Nanobody variants against bacterial 4-carboxymuconolactone decarboxylase

The target is bacterial 4-carboxymuconolactone decarboxylase, with the sequence: MSNDKSDNVFFDLGLQVRKEVLGAAYVDNTLNQSSDFDREFQRWITSTAWGAIWGRTELSLRDRSLITITQLASLGNLEELALHLRATKNTGLSKSDVKEALMQVGVYSGVPAANAAFRIAKKVFEEMED

The starting nanobody, numbered sequentially along the chain rather than by an antibody scheme, is: EVQLVESGGGVVQPGGSLRLSCAASGFKIDDYYMSWVRQAPGKGPEWVSSILGGRTLILYADSVKGRFTISRDNSKNTLYLQMNSLRPEDTALYYCARDKQMLNIENPEYSSQGTLVTVSS

Predicted complex (target, then binder):
């Protein structure tokens, strides 16, 4: 089977899923700002992360979002964490769900990582209320 | 028991239209990727279209975009494929499939037996 057709379908699926989770305006802007330097990488992320993994239904979008937030917080990837915190309005995580996830981060990944994550979450949620 | 029963195949002239139906029982169609797959004589299966109705995700193969429309009716738990502007190369056995993942066409969780669509003069 030619993987060209599969790559196109996973990109199409991934684009829809990425927009569903992160918001169409954000995704359109990100893809419009790509250049020859990173365009292949952006297409690869859309196909793989969003099409091949986020597109699977064995876990809900809520569960995938929760896992992602805890991983980003634990690893200190704070810019990507802020992005996925904004995504919670689309994935079905409540502020209470996020709080409990970051409490868990504190136990298993350390207080400094959790403190940084709580600070970012507080700021993001305040911005979303505006 | 999971069952998928398709209908609506037949013989049609080029440029004509047909609507295929796939009645599902034993599960809610909105919870899964529901797909139409076709297999022309002597060829392997070719994915046509999929819908994940609970999240309003719809996808088409390039060869059918603009001509075919996938849809579903939750009250009848039935998947549809409206096929317009049919061409001789659309001739195939069409079947529906259920899966939790996109593009598992060679080994879906469940599939129907298929209905023949023949496009010829």
């Amino acid at each position: 089977m030619s993987n060209d057709k599969s790559d196109n379908v996973f990109f199409d699926l991934g684009l829809q899923v990425r927009k569903e989770v992160l918001g169409a305006a954000y995704v359109d802007n990100t893809l419009n700002q790509s250049s020859d330097f990173d365009r292949e990488f952006q297409r690869w992320i859309t196909s793989t992360a969003w099409g091949a993994i986020w597109g699977r239904t064995e876990l809900s979008l809520r569960d995938r979002s929760l896992i992602t937030i805890t991983q980003l917080a634990s690893l200190g990837n704070l810019e990507e964490l802020a992005l996925h915190l904004r995504a919670t309005k689309n994935t079905g995580l409540s502020k209470s769900d996020v709080k409990e996830a970051l409490m868990q981060v504190g136990v298993y990944s350390g207080v400094p990582a959790a403190n940084a994550a709580f600070r970012i979450a507080k700021k993001v949620f305040e911005e979303m209320e505006d | 028991e999971v069952q998928l029963v398709e209908s609506g195949g037949g013989v049609v002239q080029p440029g004509g239209s047909l609507r295929l139906s796939c009645a599902a029982s034993g599960f809610k169609i909105d919870d899964y990727y529901m797909s139409w797959v076709r297999q022309a004589p002597g060829k392997g299966p070719e994915w046509v279209s999929s819908i994940l109705g609970g999240r309003t995700l719809i996808l088409y193969a390039d060869s059918v975009k603009g001509r075919f429309t996938i849809s579903r009716d939750n009250s009848k738990n039935t998947l549809y494929l409206q096929m317009n502007s049919l061409r001789p190369e659309d001739t195939a056995l069409y079947y529906c499939a259920r899966d939790k993942q996109m593009l598992n066409i060679e080994n879906p969780e469940y599939s129907s037996q298929g209905t023949l669509v023949t496009v010829s003069s």

All structures and binding outcomes described here are computational predictions, not measurements.

The first candidate makes the substitution Tyr33→His in the starting nanobody, which serves as the initial reference, and underperforms it in silico by a wide margin. Tyr33 rests against the target's Leu13 and Thr57 and forms a hydrogen bond to the backbone of target Gly55. With histidine, no reliable complex is predicted. The smaller, more polar ring probably cannot supply both the packing and the reach of tyrosine, so Tyr33 stays.

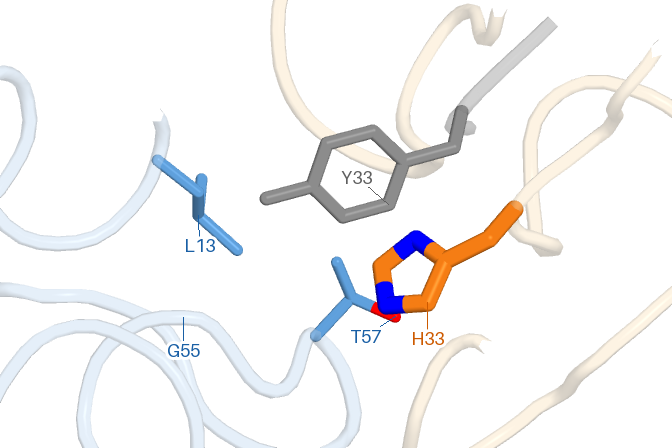
Tyr33→His is shown with the old side chain in gray, the new one in orange, and target residues Leu13, Gly55 and Thr57 in blue. Here and below, any dashes link polar atoms that lie close in one sampled model; only those that persist from model to model count as bonds in the text.

With Lys100→Tyr, the candidate underperforms the reference in silico. Lys100 uses its backbone to hydrogen-bond with target Thr57 and lies against target Glu58, whereas the tyrosine variant cannot be placed with confidence. Tyrosine has the same backbone groups, which suggests that a flexible, positive side chain suits this acidic spot better than a bulky ring. Lysine is kept.

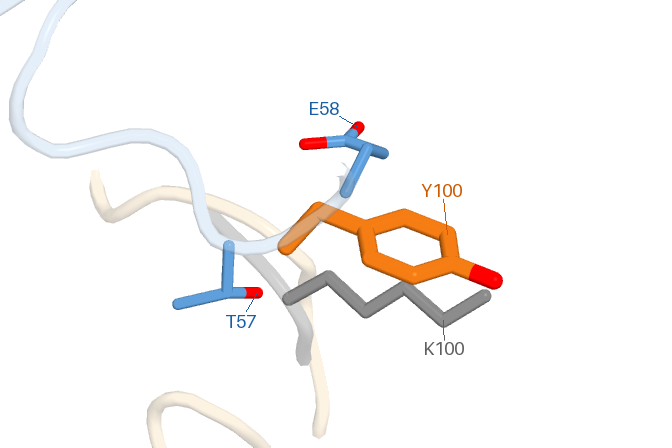
Lys100→Tyr is shown beside the target's Thr57 and Glu58.

Ile58→Gly underperforms heavily in silico and is set aside. The only contact Ile58 makes with the target is a hydrogen bond from its backbone to Gln16, and the glycine variant has no dependable binding geometry. Glycine could form the same bond in principle, so the isoleucine side chain may serve to hold this stretch of the nanobody in shape.

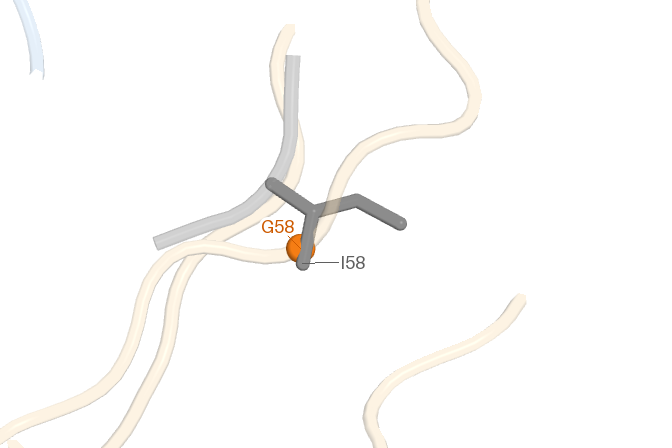
Ile58→Gly is laid onto the reference's pose, with no target residue near enough to draw.

A candidate carrying Ile58→Thr also underperforms by a large margin in silico. Its position on the target is uncertain, leaving the backbone bond to target Gln16 unconfirmed. Threonine branches at the β-carbon as isoleucine does, but is smaller and polar, so branching alone appears insufficient. The reference is unchanged.

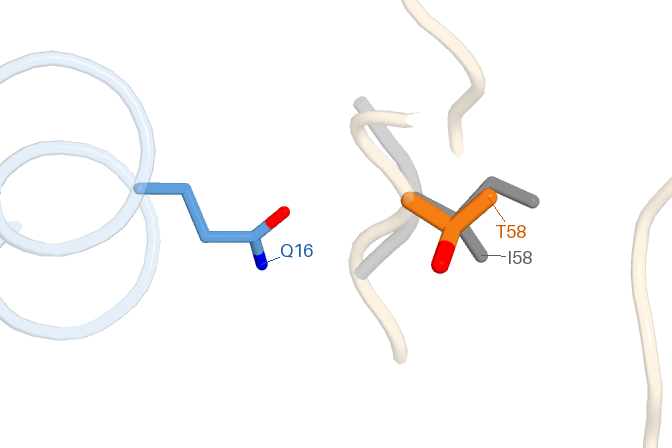
Ile58→Thr is shown with the target's Gln16.

The substitution Leu103→Phe underperforms the reference in silico. Leu103 fits against Ser6, Val9 and Phe10 on a helix near the target's N-terminus, while phenylalanine yields no trustworthy arrangement of the two proteins. Both side chains are hydrophobic, so the likely difficulty is fitting a larger, flat ring onto this patch. Leucine remains.

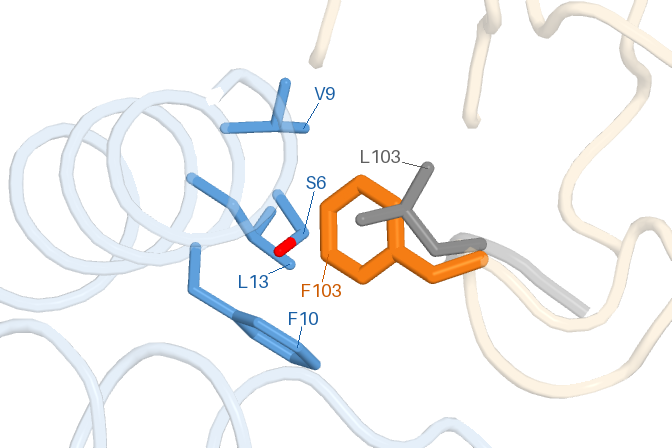
Leu103→Phe appears among target residues Ser6, Val9, Phe10 and Leu13.

Glu106→Gln performs on a par with the reference in silico. Neither glutamate nor glutamine keeps a lasting contact with the target, which is consistent with the negative charge here mattering little. The substitution is not carried forward.

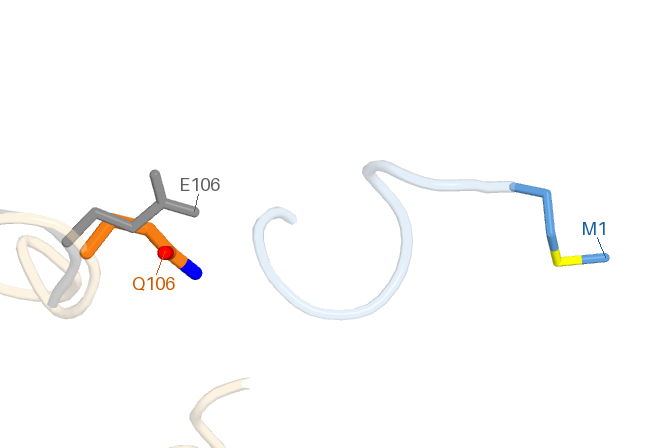
Glu106→Gln is shown with the target's Met1.

The Leu57→Phe candidate roughly matches the reference in silico. Leu57 leans on target Gln16 alone, whereas phenylalanine spreads across Leu13, Gln16, Val17 and Glu20 of the target helix. The broader footprint brings no predicted advantage, and the contacts do not reveal why. The reference keeps its leucine.

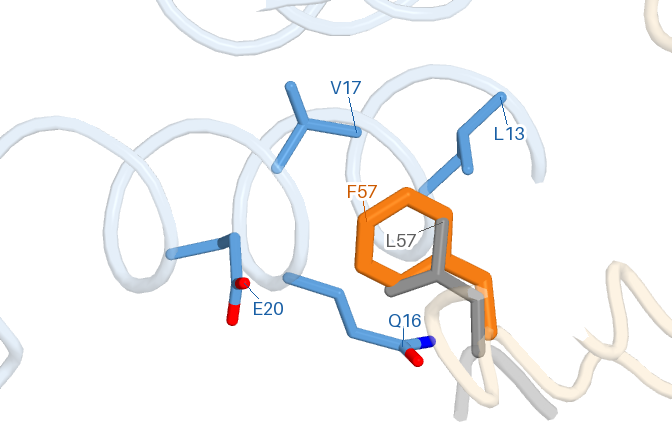
Leu57→Phe is drawn with target residues Leu13, Gln16, Val17 and Glu20.

Tyr33→Ser gives a candidate that greatly underperforms in silico and is dropped. No convincing complex emerges. Serine retains a hydroxyl, but is probably too short to carry it to the backbone of target Gly55, and it has no ring to cover target Leu13 and Thr57. Taken with the histidine result, this suggests that the site needs the full length and surface of tyrosine.

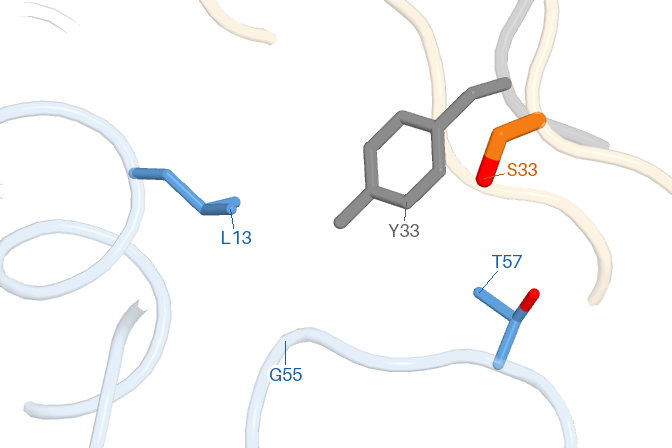
Tyr33→Ser is shown next to the target's Leu13, Gly55 and Thr57.

In silico, Leu57→Gly underperforms the reference severely. It removes the side chain that meets target Gln16, and the nanobody's placement becomes uncertain. Since leucine and phenylalanine fare alike, the position seems to need some hydrophobic bulk, though the added backbone freedom of glycine may also contribute. The substitution is discarded.

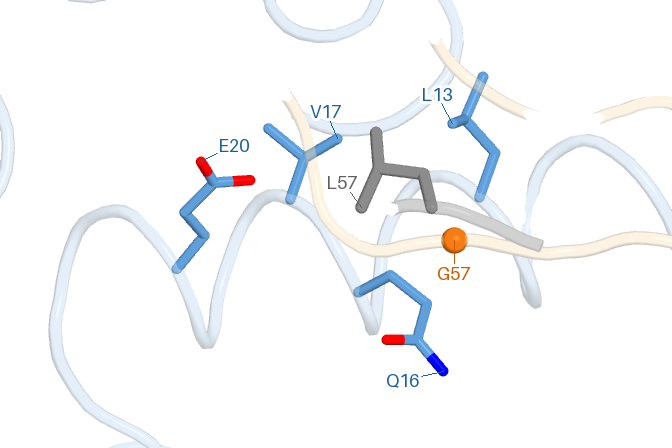
Leu57→Gly appears alongside target residues Leu13, Gln16, Val17 and Glu20.

The candidate with Ile58→Asn underperforms sharply in silico and is not retained. Where the reference has a backbone hydrogen bond to target Gln16, this variant has no well-defined interface. Asparagine is fairly close to isoleucine in size but polar, which points to hydrophobic character as part of what the position needs.

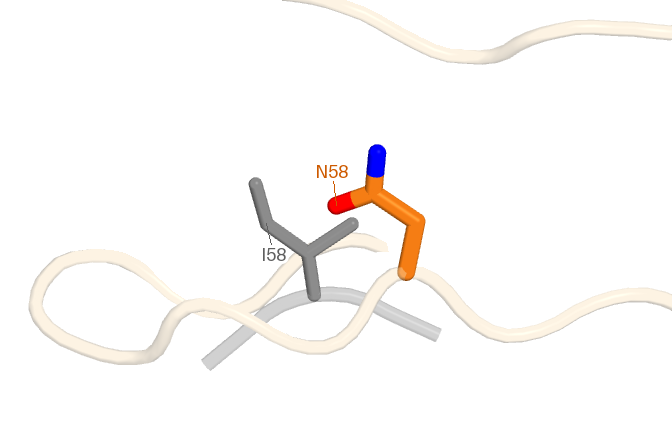
Ile58→Asn is shown with no target residue within drawing distance.

Leu59→Trp underperforms in silico by a wide margin. Leu59 sits against the target's Asp12 and Leu13, and no reliable docking is predicted once tryptophan replaces it. The large indole ring plausibly crowds the target helix and disturbs neighbouring contacts. Leu59 stays in place.

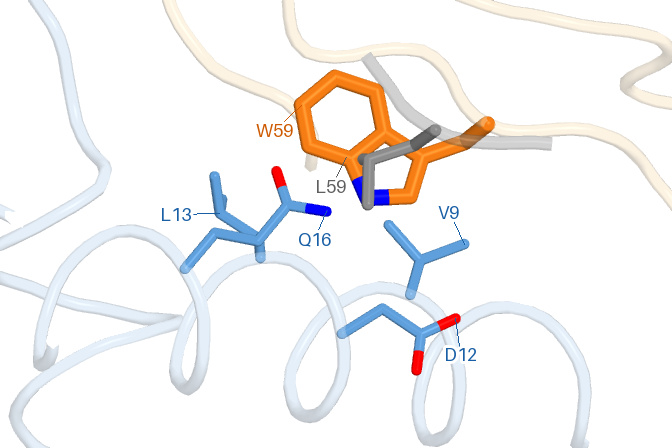
Leu59→Trp is drawn with the target's Val9, Asp12, Leu13 and Gln16.

With Ile58→Gln, the nanobody strongly underperforms the reference in silico. The modelled complex is too uncertain to show whether the backbone bond to target Gln16 survives. Glycine and three polar residues all fare poorly here, so the hydrophobic isoleucine, which is kept, may support the nanobody's own structure. The interface contacts alone do not explain this sensitivity.

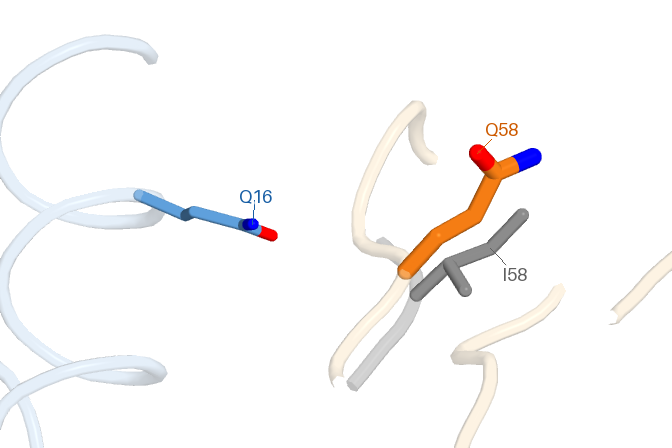
Ile58→Gln appears with the target's Gln16.

The Leu59→Arg candidate underperforms badly in silico and is set aside. Leucine's fit against target Asp12 and Leu13 gives way to an unresolved binding mode. Although arginine could in principle pair with that aspartate, this outcome and the tryptophan one suggest a space suited to a compact, nonpolar side chain.

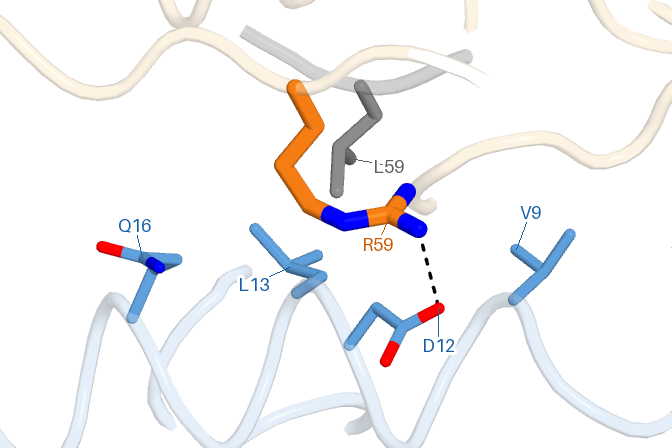
Leu59→Arg is shown near target residues Val9, Asp12, Leu13 and Gln16.

Leu57→Ile outperforms the reference in silico. The side chain's contact moves from the target's polar Gln16 to its nonpolar Leu13, which the nanobody's Tyr33, Leu59 and Met102 also touch. Isoleucine may fit this hydrophobic cluster more neatly. Phenylalanine reaches Leu13 too without any gain, so shape probably matters more than the contact alone. This candidate becomes the reference.

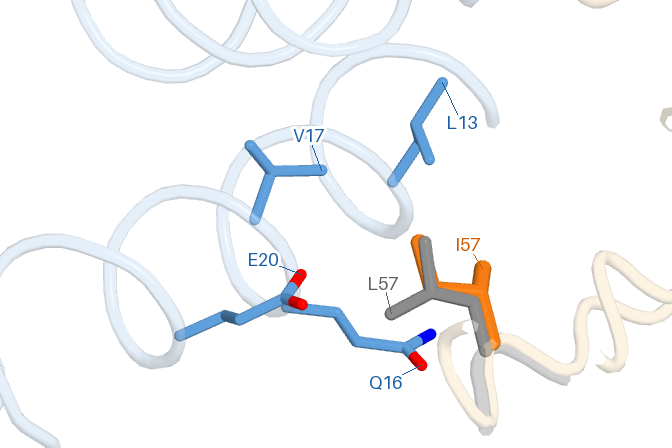
Leu57→Ile is shown with the target's Leu13, Gln16, Val17 and Glu20.

Added alongside Ile57, Thr56→Gly outperforms the new reference in silico. Threonine and glycine both only graze target Gln16, so the contacts do not account for the gain. One possibility is that glycine eases the loop geometry between the nanobody's Arg55 and Ile57, both of which meet the target. The reference now carries Gly56 and Ile57.

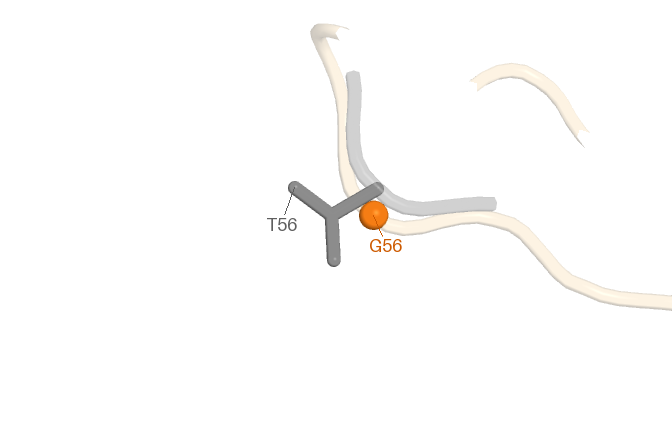
Thr56→Gly is shown without target residues, as none lies close enough.

The candidate bearing Lys28→Asn comes out about level with the reference in silico. Neither residue engages the target consistently, so the loss of the positive charge probably has little bearing on the interface. Lys28 is retained.

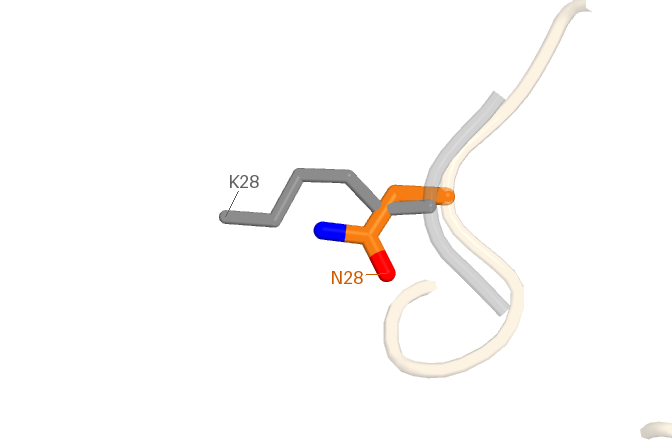
Lys28→Asn is pictured with no target residue close enough to include.

With Met102→Val, the candidate outperforms the reference in silico and takes its place. Methionine touches target Leu13, while valine touches both Leu13 and Phe10. Elsewhere, the nanobody's Leu52 loses its contact with target Thr57. The short, branched valine may settle more snugly on the hydrophobic face of the helix than flexible methionine does, enough to outweigh that loss.

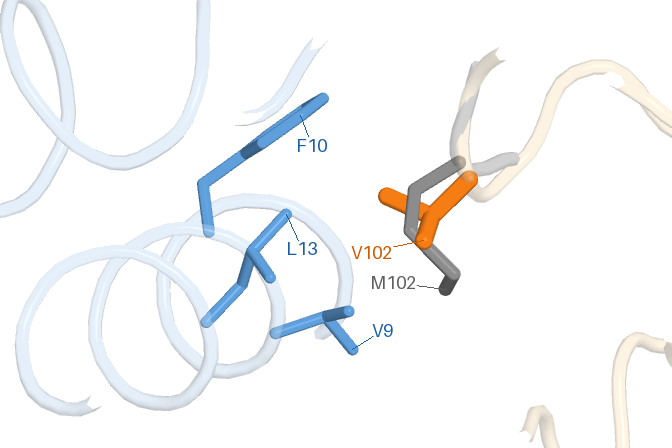
Met102→Val is drawn beside target residues Val9, Phe10 and Leu13.

The best design overall combines Thr56→Gly, Leu57→Ile and Met102→Val. It far outperforms the starting nanobody in silico, and its interface is predicted with confidence. Its sequence is: EVQLVESGGGVVQPGGSLRLSCAASGFKIDDYYMSWVRQAPGKGPEWVSSILGGRGIILYADSVKGRFTISRDNSKNTLYLQMNSLRPEDTALYYCARDKQVLNIENPEYSSQGTLVTVSS

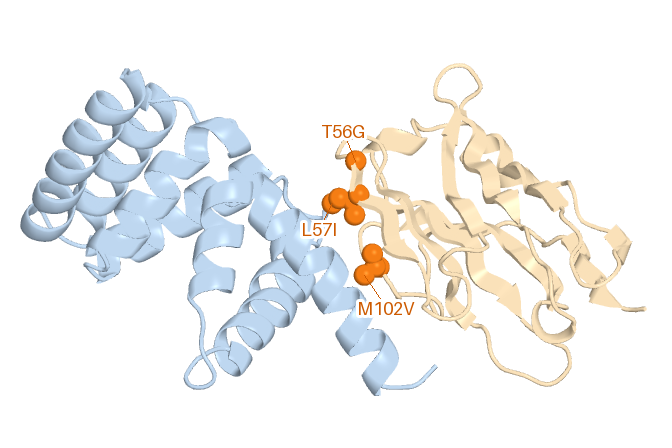
The whole final complex is shown with the target in pale blue, the nanobody in pale orange, and the side chains that differ from the start as orange spheres.

Against this target, the predictions favor a binder that covers the N-terminal helix with compact hydrophobic side chains. Target Leu13 is central, meeting the binder's Tyr33, Ile57, Leu59 and Val102. Nearby, binder Val102 and Leu103 share target Phe10, while binder Trp47 and Leu103 share target Val9. Among the residues compared, the preferred ones are isoleucine at binder position 57, valine at 102 and leucine at 59 and 103, with glycine at 56 for reasons that seem indirect.

Polar contacts surround this patch in the model. On the target's loop, Gly55 takes a hydrogen bond from binder Tyr33, Thr57 pairs with the backbone of binder Lys100, and Arg56 and Glu58 bond with binder Gln101. On the target's helix, Gln16 bonds to the backbone of binder Ile58, while Glu20 and Asp12 form salt bridges with binder Arg55 and Lys65, respectively. The binder's Trp47, Arg55, Lys65 and Gln101 are never varied, so their value is inferred from contacts alone.

The predictions favor keeping the binder's Tyr33, Ile58 and Lys100. They weigh against shorter side chains at 33, glycine at 57, glycine or polar residues at 58, tryptophan or arginine at 59, and the aromatic rings tried at 100 and 103. Side chains that fit the helix closely appear to count for more than added bulk.